# Recognition of a Streptomyces peptidase inhibitor by a nanobody

The target was a peptidase inhibitor from Streptomyces: MRSFVRAAVTLMLTAGAVLATGAGAQAGTSDTQDAQDTYAGCRSGYVCIYPGASWNGNRPEATYYRYGVYNLNNQIGTHRVFNNQTGGATVQLCTGYDGVGCGEKIAPWSYRDVNLTPINSIRLAP

The starting nanobody, numbered sequentially rather than by an antibody scheme, was: DVQLVESGGGLVQPGGSLRLSCAASGFEFSAYAMGWFRQAPGKEREFIGAIRPNGRNTYYAVSEKGRFTISRDNSKNTLYLQMNSLRPEDTAVYYCAAADFPKGPLKATAWDYWGQGTLVTVSS

The two are predicted to dock like this:
């Protein structure tokens, strides 16, 4: 649900402390404006992983920002992997550690509900 | 209740430019992602690009490679597509679409609302 933050930013009426609380839209910084493209608790530019095949009440259990490879620790069963990156950036799920054996690229603004049990790393790339 | 109405299509010569508009009503425009698709005769609907609700983030199909620019004006509830350097292969019906969050914007099934389309013909 984005209506609280959206309304505040769209109307430009926010008392908006520019501080990150509620992703305030005041006297904006780049971070403040990017909060408007947050979905399900996943900020713009991020890849987020959720427990189960759900948004988990808009609370991801892991988030990733910098491009690169990240090894996963004992992710068992189905998780939602959400690519909220910008600029055409992708994420791949890899069966080996250290980015070995990566599958198809997940495009921006998309998610997959996948069994992460055999997945041991992910790769974020431009 | 929801309406998306494209306009601005027509006949244009190769190398020319055209600006399409999509007027939206019946929903909170500023809360929706918007996108453009096109469909040439005998082909499947093809994704062109999308723009996030605040207008700051866009994503384009690789095939467009800088010839098309998507923008939106949330104060006018209007989505735009600026097309430059038009080629005969750009001839198609162009559609706007809306979703509060598309599941992979490349697929038509990710979009909740659609316009009726506007025809663009690029021919000398």
């Amino acid at each position: 649900m984005r209506s609280f933050v959206r309304a505040a930013v769209t109307l430009m009426l926010t008392a908006g402390a520019v501080l990150a609380t509620g992703a305030g839209a005041q006297a904006g910084t780049s971070d403040t404006q990017d909060a408007q493209d947050t979905y399900a608790g996943c900020r713009s530019g991020y890849v987020c992983i959720y427990p189960g095949a759900s948004w988990n009440g808009n609370r991801p259990e892991a988030t990733y920002y910098r491009y690169g490879v990240y090894n996963l620790n004992n992710q068992i069963g189905t998780h939602r992997v959400f690519n909220n990156q910008t600029g055409g950036a992708t994420v791949q799920l890899c069966t080996g550690y250290d980015g070995v054996g990566c599958g198809e690229k997940i495009a921006p603004w998309s998610y997959r509900d996948v069994n992460l049990t055999p997945i041991n790393s992910i790769r974020l790339a431009p | 209740d929801v309406q998306l109405v494209e306009s601005g299509g027509g006949l244009v010569q190769p190398g020319g430019s055209l600006r399409l508009s999509c007027a939206a009503s019946g929903f909170e425009f500023s809360a929706y992602a918007m996108g453009w698709f096109r469909q040439a005769p005998g082909k499947e609907r093809e994704f062109i690009g999308a723009i996030r609700p605040n207008g700051r983030n866009t994503y384009y199909a690789v095939s467009e490679k800088g010839r098309f620019t998507i923008s939106r004006d949330n104060s006018k509830n209007t989505l735009y597509l600026q097309m430059n350097s038009l080629r005969p292969e750009d001839t198609a019906v162009y559609y706007c679409a809306a979703a509060d969050f598309p599941k992979g914007p490349l697929k038509a099934t990710a979009w909740d609302y659609w316009g009726q389309g506007t025809l663009v013909t690029v021919s000398s």

All structures and binding outcomes described here were computed, and none rests on experimental measurement.

## 1. P53R+F101P+P105I

The P53R+F101P+P105I variant of the binder was predicted to keep about the same affinity. R53 hydrogen-bonded to the backbone of target Q36, and the I105 backbone to target S110. However, P101 kept only target Y39 of the aromatic partners of F101, and binder G104 lost its backbone bond to target W109. Gains and losses may have cancelled. The starting design remained the incumbent, the best so far.

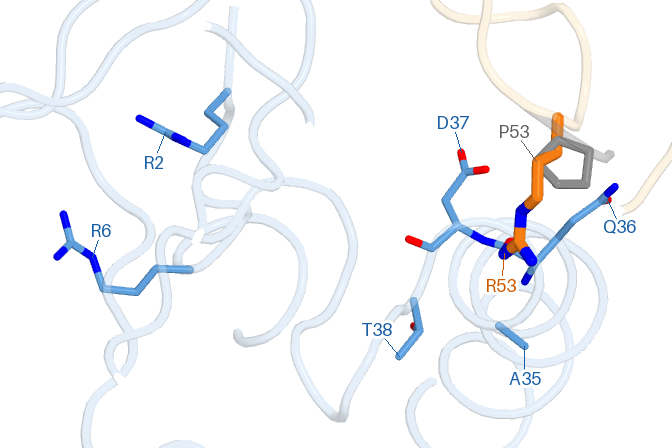
P53R is shown near target Q36, D37 and T38, with the old side chain gray, the new one orange and target residues blue. In every panel, a dashed line is a polar contact in that particular model; the discussion ignores those that don't recur across predictions.

## 2. N54S

Binding was modelled for N54S, which helped greatly. In CDR2, N54 had rested against target Q36 and D37 and bonded to the backbone of target Q33. Serine instead hydrogen-bonded to target D37 through both backbone and side chain, its shorter reach probably letting the loop close around the aspartate. This design became the incumbent.

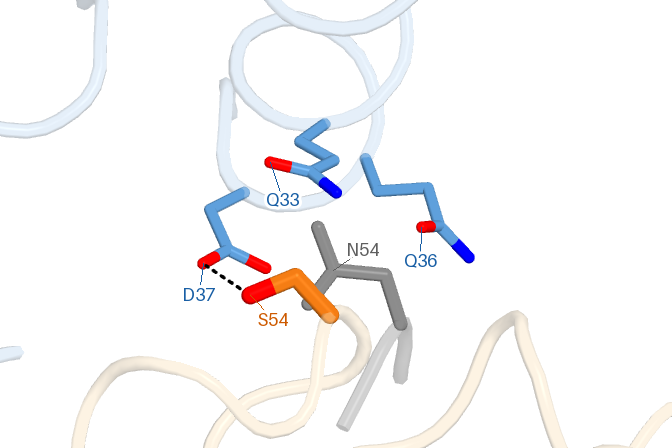
N54S is shown with target Q33, Q36 and D37.

## 3. P53R+F101E+K103G

The binder bearing P53R+F101E+K103G was predicted to engage the target more tightly than the incumbent did. P53 had leaned on target W109, whereas R53 bonded to the backbones of target Q36 and T38. Its own backbone, now carrying the amide hydrogen that proline lacks, bonded to target D37. In CDR3, E101 kept target Y39 but gave up target W55 and Y111, the latter now met by binder P102. Position 103 stayed peripheral. No mutation could be credited alone, and all three were carried forward.

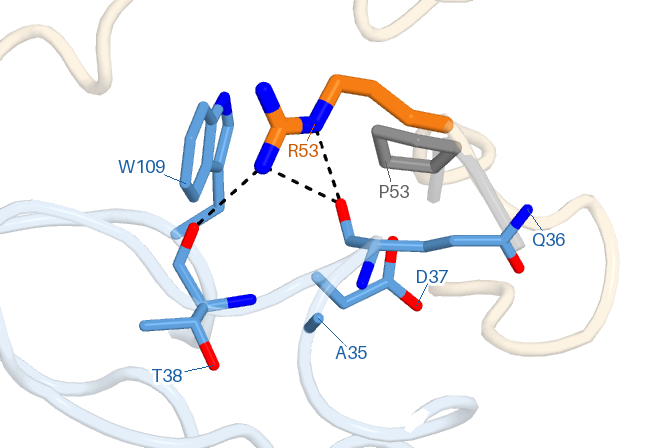
P53R is shown with target Q36, D37, T38 and W109.

## 4. E28T+R52Y+G104T

The E28T+R52Y+G104T variant lost predicted affinity. Y52 still lay against target W109 and bonded to the backbone of target Q85, but lacked the arginine's hydrogen bonds to target N84 and the D37 backbone. Binder P102 also left target Y111. With position 28 away from the interface and 104 at its margin, removal of arginine was the likeliest cause.

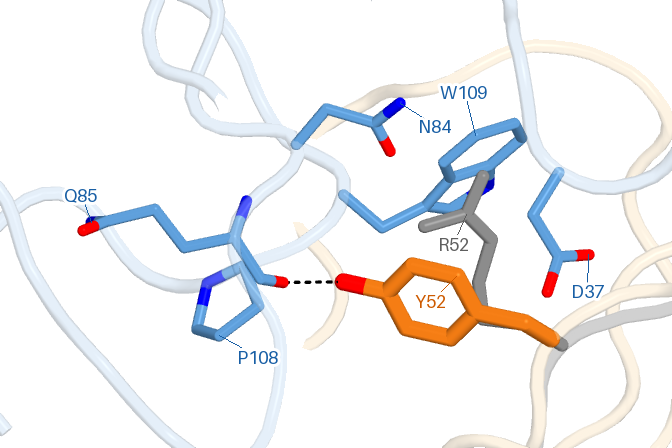
R52Y is shown with target D37, N84, Q85 and W109.

## 5. R52N+N57S+G104P

Binding was modelled for R52N+N57S+G104P, which hurt severely. No reliable bound arrangement emerged. In the incumbent, R52 and N57 both hydrogen-bonded to target D37, and N57 also touched target T86. Shorter side chains may have fallen out of reach, while proline may have constrained CDR3.

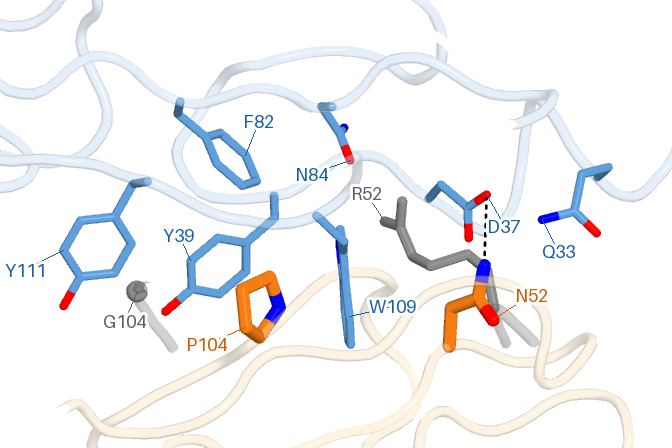
R52N and G104P are shown with target D37, N84, W109 and Y111.

## 6. P105M

The binder bearing P105M was expected to engage the target about as tightly as the incumbent did. P105 had no lasting contact, whereas methionine reached target P108 and W109. The cost of ordering a flexible side chain may have offset this packing, and the mutation was not kept.

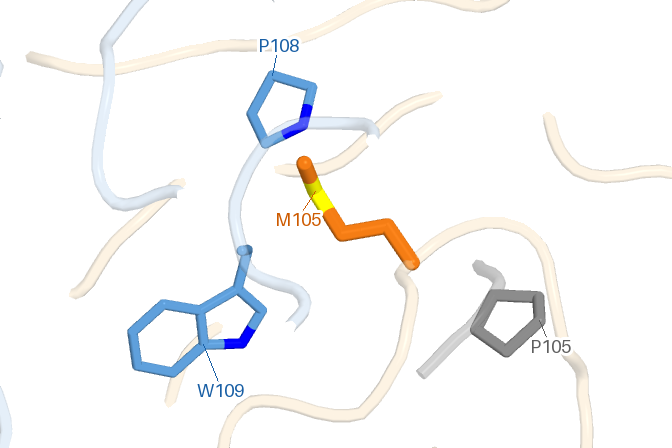
P105M is shown beside target P108 and W109, with the old binder laid onto the new pose.

## 7. R52K+P102N+G104A

The R52K+P102N+G104A variant suffered a large loss of predicted affinity. It could not be placed on the target with confidence. P102 had nestled among target Y39, W55, F82, W109 and Y111, an aromatic pocket probably ill suited to polar asparagine. Lysine preserved the charge of R52 but not its flat, hydrogen-bonding guanidinium group. Either change could have contributed.

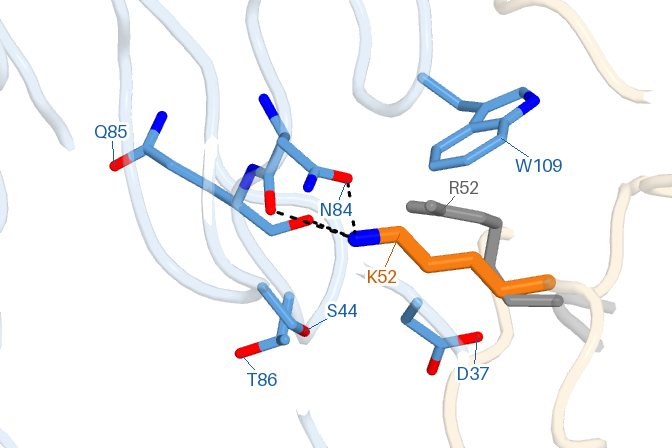
R52K is shown with target D37, N84, Q85 and W109.

## 8. G103L

Binding was computed for G103L, which hurt it. Glycine had only grazed target W109, while leucine formed a backbone-to-backbone hydrogen bond with target Y111. That gain did not explain the result; the loop may have depended on glycine's conformational freedom.

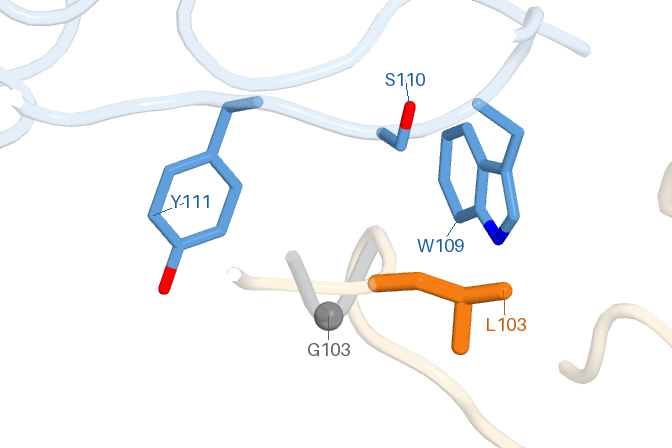
G103L is shown with target W109, S110 and Y111.

## 9. E101K+P102G+L106Y

The binder bearing E101K+P102G+L106Y was predicted to engage the target far less tightly than the incumbent did. Position 101 lost target Y39, and position 102 left the aromatic pocket. The binder shifted, bringing its P105 against target Y39, W55 and F82 and its previously free position 106 against target W109. This substitute packing apparently strained the fit of CDR2, where R53 lost target T38 and N57 lost target T86.

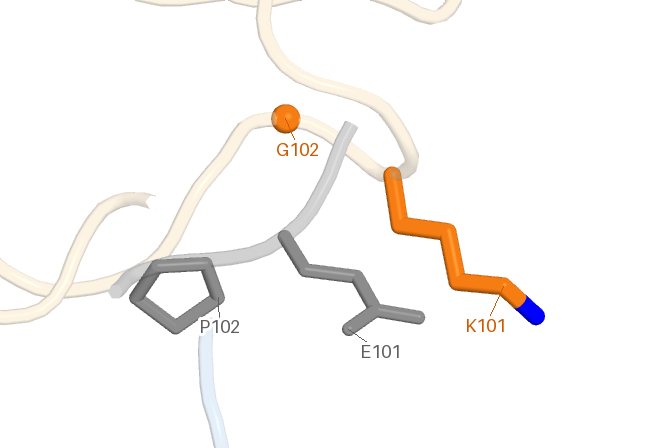
P102G and E101K are shown with the old binder laid onto the new pose and no target residue near enough to draw.

## 10. R52H

The R52H variant lost predicted affinity. Histidine lay against target D37 and W109 but made neither of the arginine's hydrogen bonds, to target N84 and the D37 backbone. Binder Y59 also lost target G88, and new contacts from binder S30 and R53 to target Q36 did not compensate. This isolated mutation suggested that arginine's reach and hydrogen bonding mattered beyond packing.

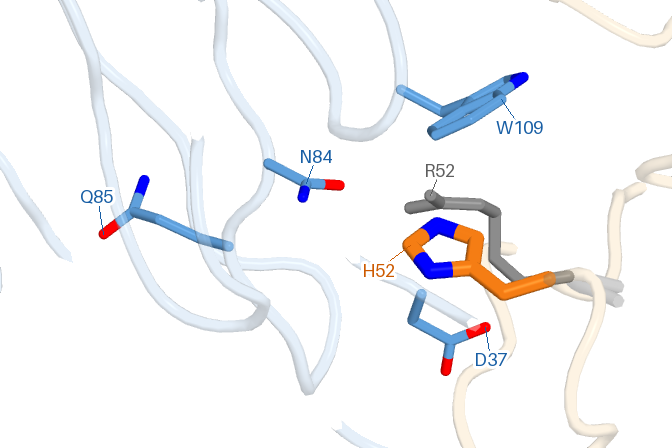
R52H is shown with target D37, N84, Q85 and W109.

## 11. N57L+P102F+G103F

Binding was modelled for N57L+P102F+G103F, which hurt greatly. The complex was too uncertain to assign contacts. A leucine side chain could not reproduce the hydrogen bond from N57 to target D37, and adjacent phenylalanines may have overfilled the space around the aromatic pocket.

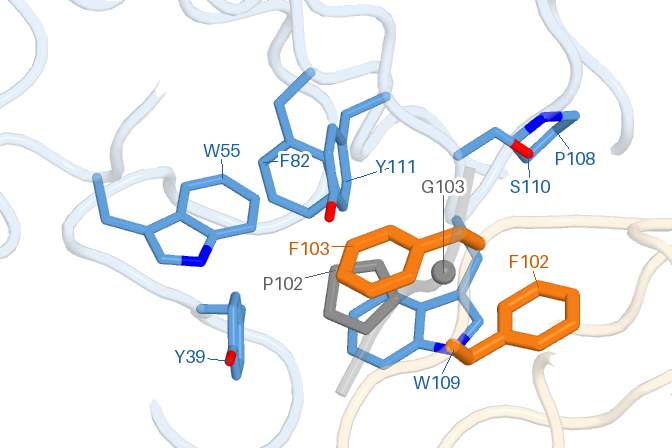
P102F and G103F are shown near target Y39, W55, F82, W109 and Y111, with the variant laid onto the earlier pose.

## 12. N57Y

The binder bearing N57Y was predicted to engage the target less tightly than the incumbent did. Tyrosine touched target D37 and T86 but lacked the asparagine's hydrogen bond to D37. The binder's R53 backbone also lost its bond to that aspartate, suggesting that the bulky ring disturbed the surrounding polar network.

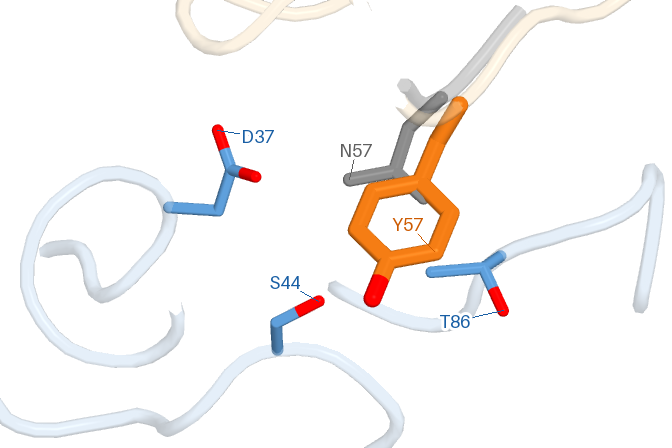
N57Y is shown with target D37, S44 and T86.

## 13. N57T

The N57T variant lost predicted affinity. Like asparagine, threonine bonded to target D37 and touched target T86, and it added a hydrogen bond to target Q33. The contacts therefore left the loss unexplained.

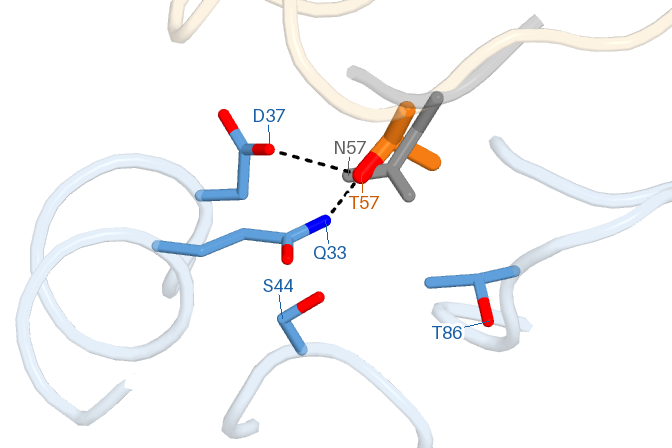
N57T is shown with target Q33, D37, S44 and T86.

## 14. Y59M+E101N+P102R

Binding was computed for Y59M+E101N+P102R, which hurt severely. No dependable pose was found. Y59 had covered target G88 and P108, and E101 had touched target Y39. Placing a long, charged arginine in the pocket occupied by P102 was a plausible cause, though its effect was not isolated.

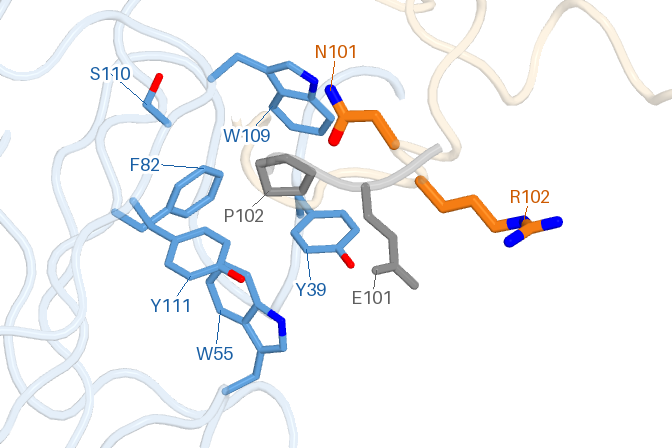
P102R and E101N are shown near target Y39, W55, F82, W109 and Y111, with the variant laid onto the earlier pose.

## 15. R52D+G103A+G104S

The binder bearing R52D+G103A+G104S was expected to engage the target far less tightly than the incumbent did. Its bound position remained unresolved. Aspartate at 52 would have removed the arginine's hydrogen-bond donors and set a negative charge near target D37. Replacing both glycines, which had skimmed target W109, may also have stiffened CDR3.

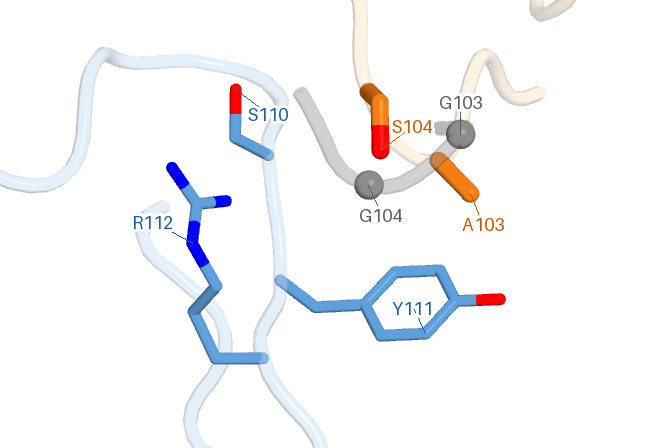
G104S and G103A are shown near target S110, Y111 and R112, with the variant laid onto the earlier pose.

## 16. A33V+G104T+W111F

The A33V+G104T+W111F variant gained predicted affinity. In CDR1, valine kept the alanine's contact with target W109 while offering more nonpolar surface. T104 settled against target Y111, whereas glycine had only brushed target W109 and S110. Binder G103 gained a backbone bond to target Y111, and binder L106 reached target W109. The binder's own residue 111 made no lasting contact before or after. A closer fit along this target strand may have explained the gain, but G104T had also appeared in design 4 and could not be credited alone. This design became the incumbent.

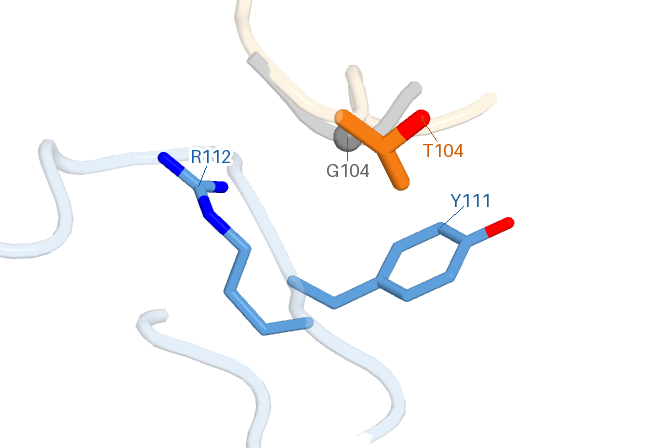
G104T is shown with target Y111 and R112.

## 17. L106N

Binding was modelled for L106N, which hurt it. Leucine had rested on target W109, while asparagine merely grazed target A107 and P108. Binder T104 also lost target Y111, suggesting that the nonpolar contact had helped seat the loop. The mutation was discarded.

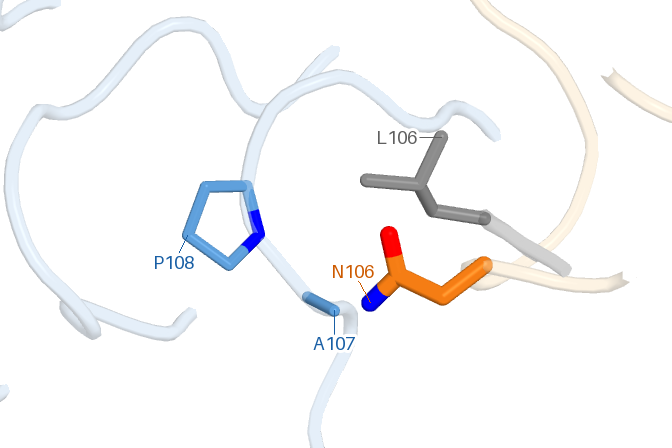
L106N is shown near target A107 and P108, with the old binder laid onto the new pose.

## What the predictions favored

Design 16 was the best overall, carrying A33V+P53R+N54S+F101E+K103G+G104T+W111F. Its predicted binding was far better than that of the starting nanobody, although confidence in its interface was only moderate.

Its sequence was: DVQLVESGGGLVQPGGSLRLSCAASGFEFSAYVMGWFRQAPGKEREFIGAIRRSGRNTYYAVSEKGRFTISRDNSKNTLYLQMNSLRPEDTAVYYCAAADEPGTPLKATAFDYWGQGTLVTVSS

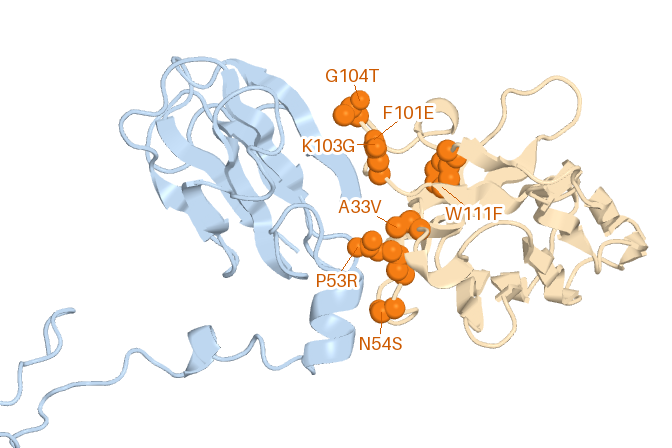
The final complex is shown with the target pale blue, the binder pale orange and side chains that differ from the start as orange spheres.

Around target D37, the predictions favored a polar CDR2. Serine at binder position 54 gave the only gain traceable to a single mutation. Arginine was preferred at 52, where it reached target N84 and W109, and asparagine at 57, where even threonine fell short. Binder R53 added hydrogen bonds to the target backbone, and binder Y59 covered target G88, A107 and P108, although neither was varied alone.

At the target's aromatic pocket and adjoining strand, the predictions favored a compact CDR3: proline at 102, glycine at 103 and nonpolar leucine at 106. Binder V33 and T104 supplied further packing against target W109 and Y111, respectively.

They disfavored replacing binder R52 or N57, adding bulk at 103 and placing polar asparagine at 106. Every design that replaced P102 also fared far worse, though always alongside other mutations. Additional contacts alone did not ensure better predicted binding.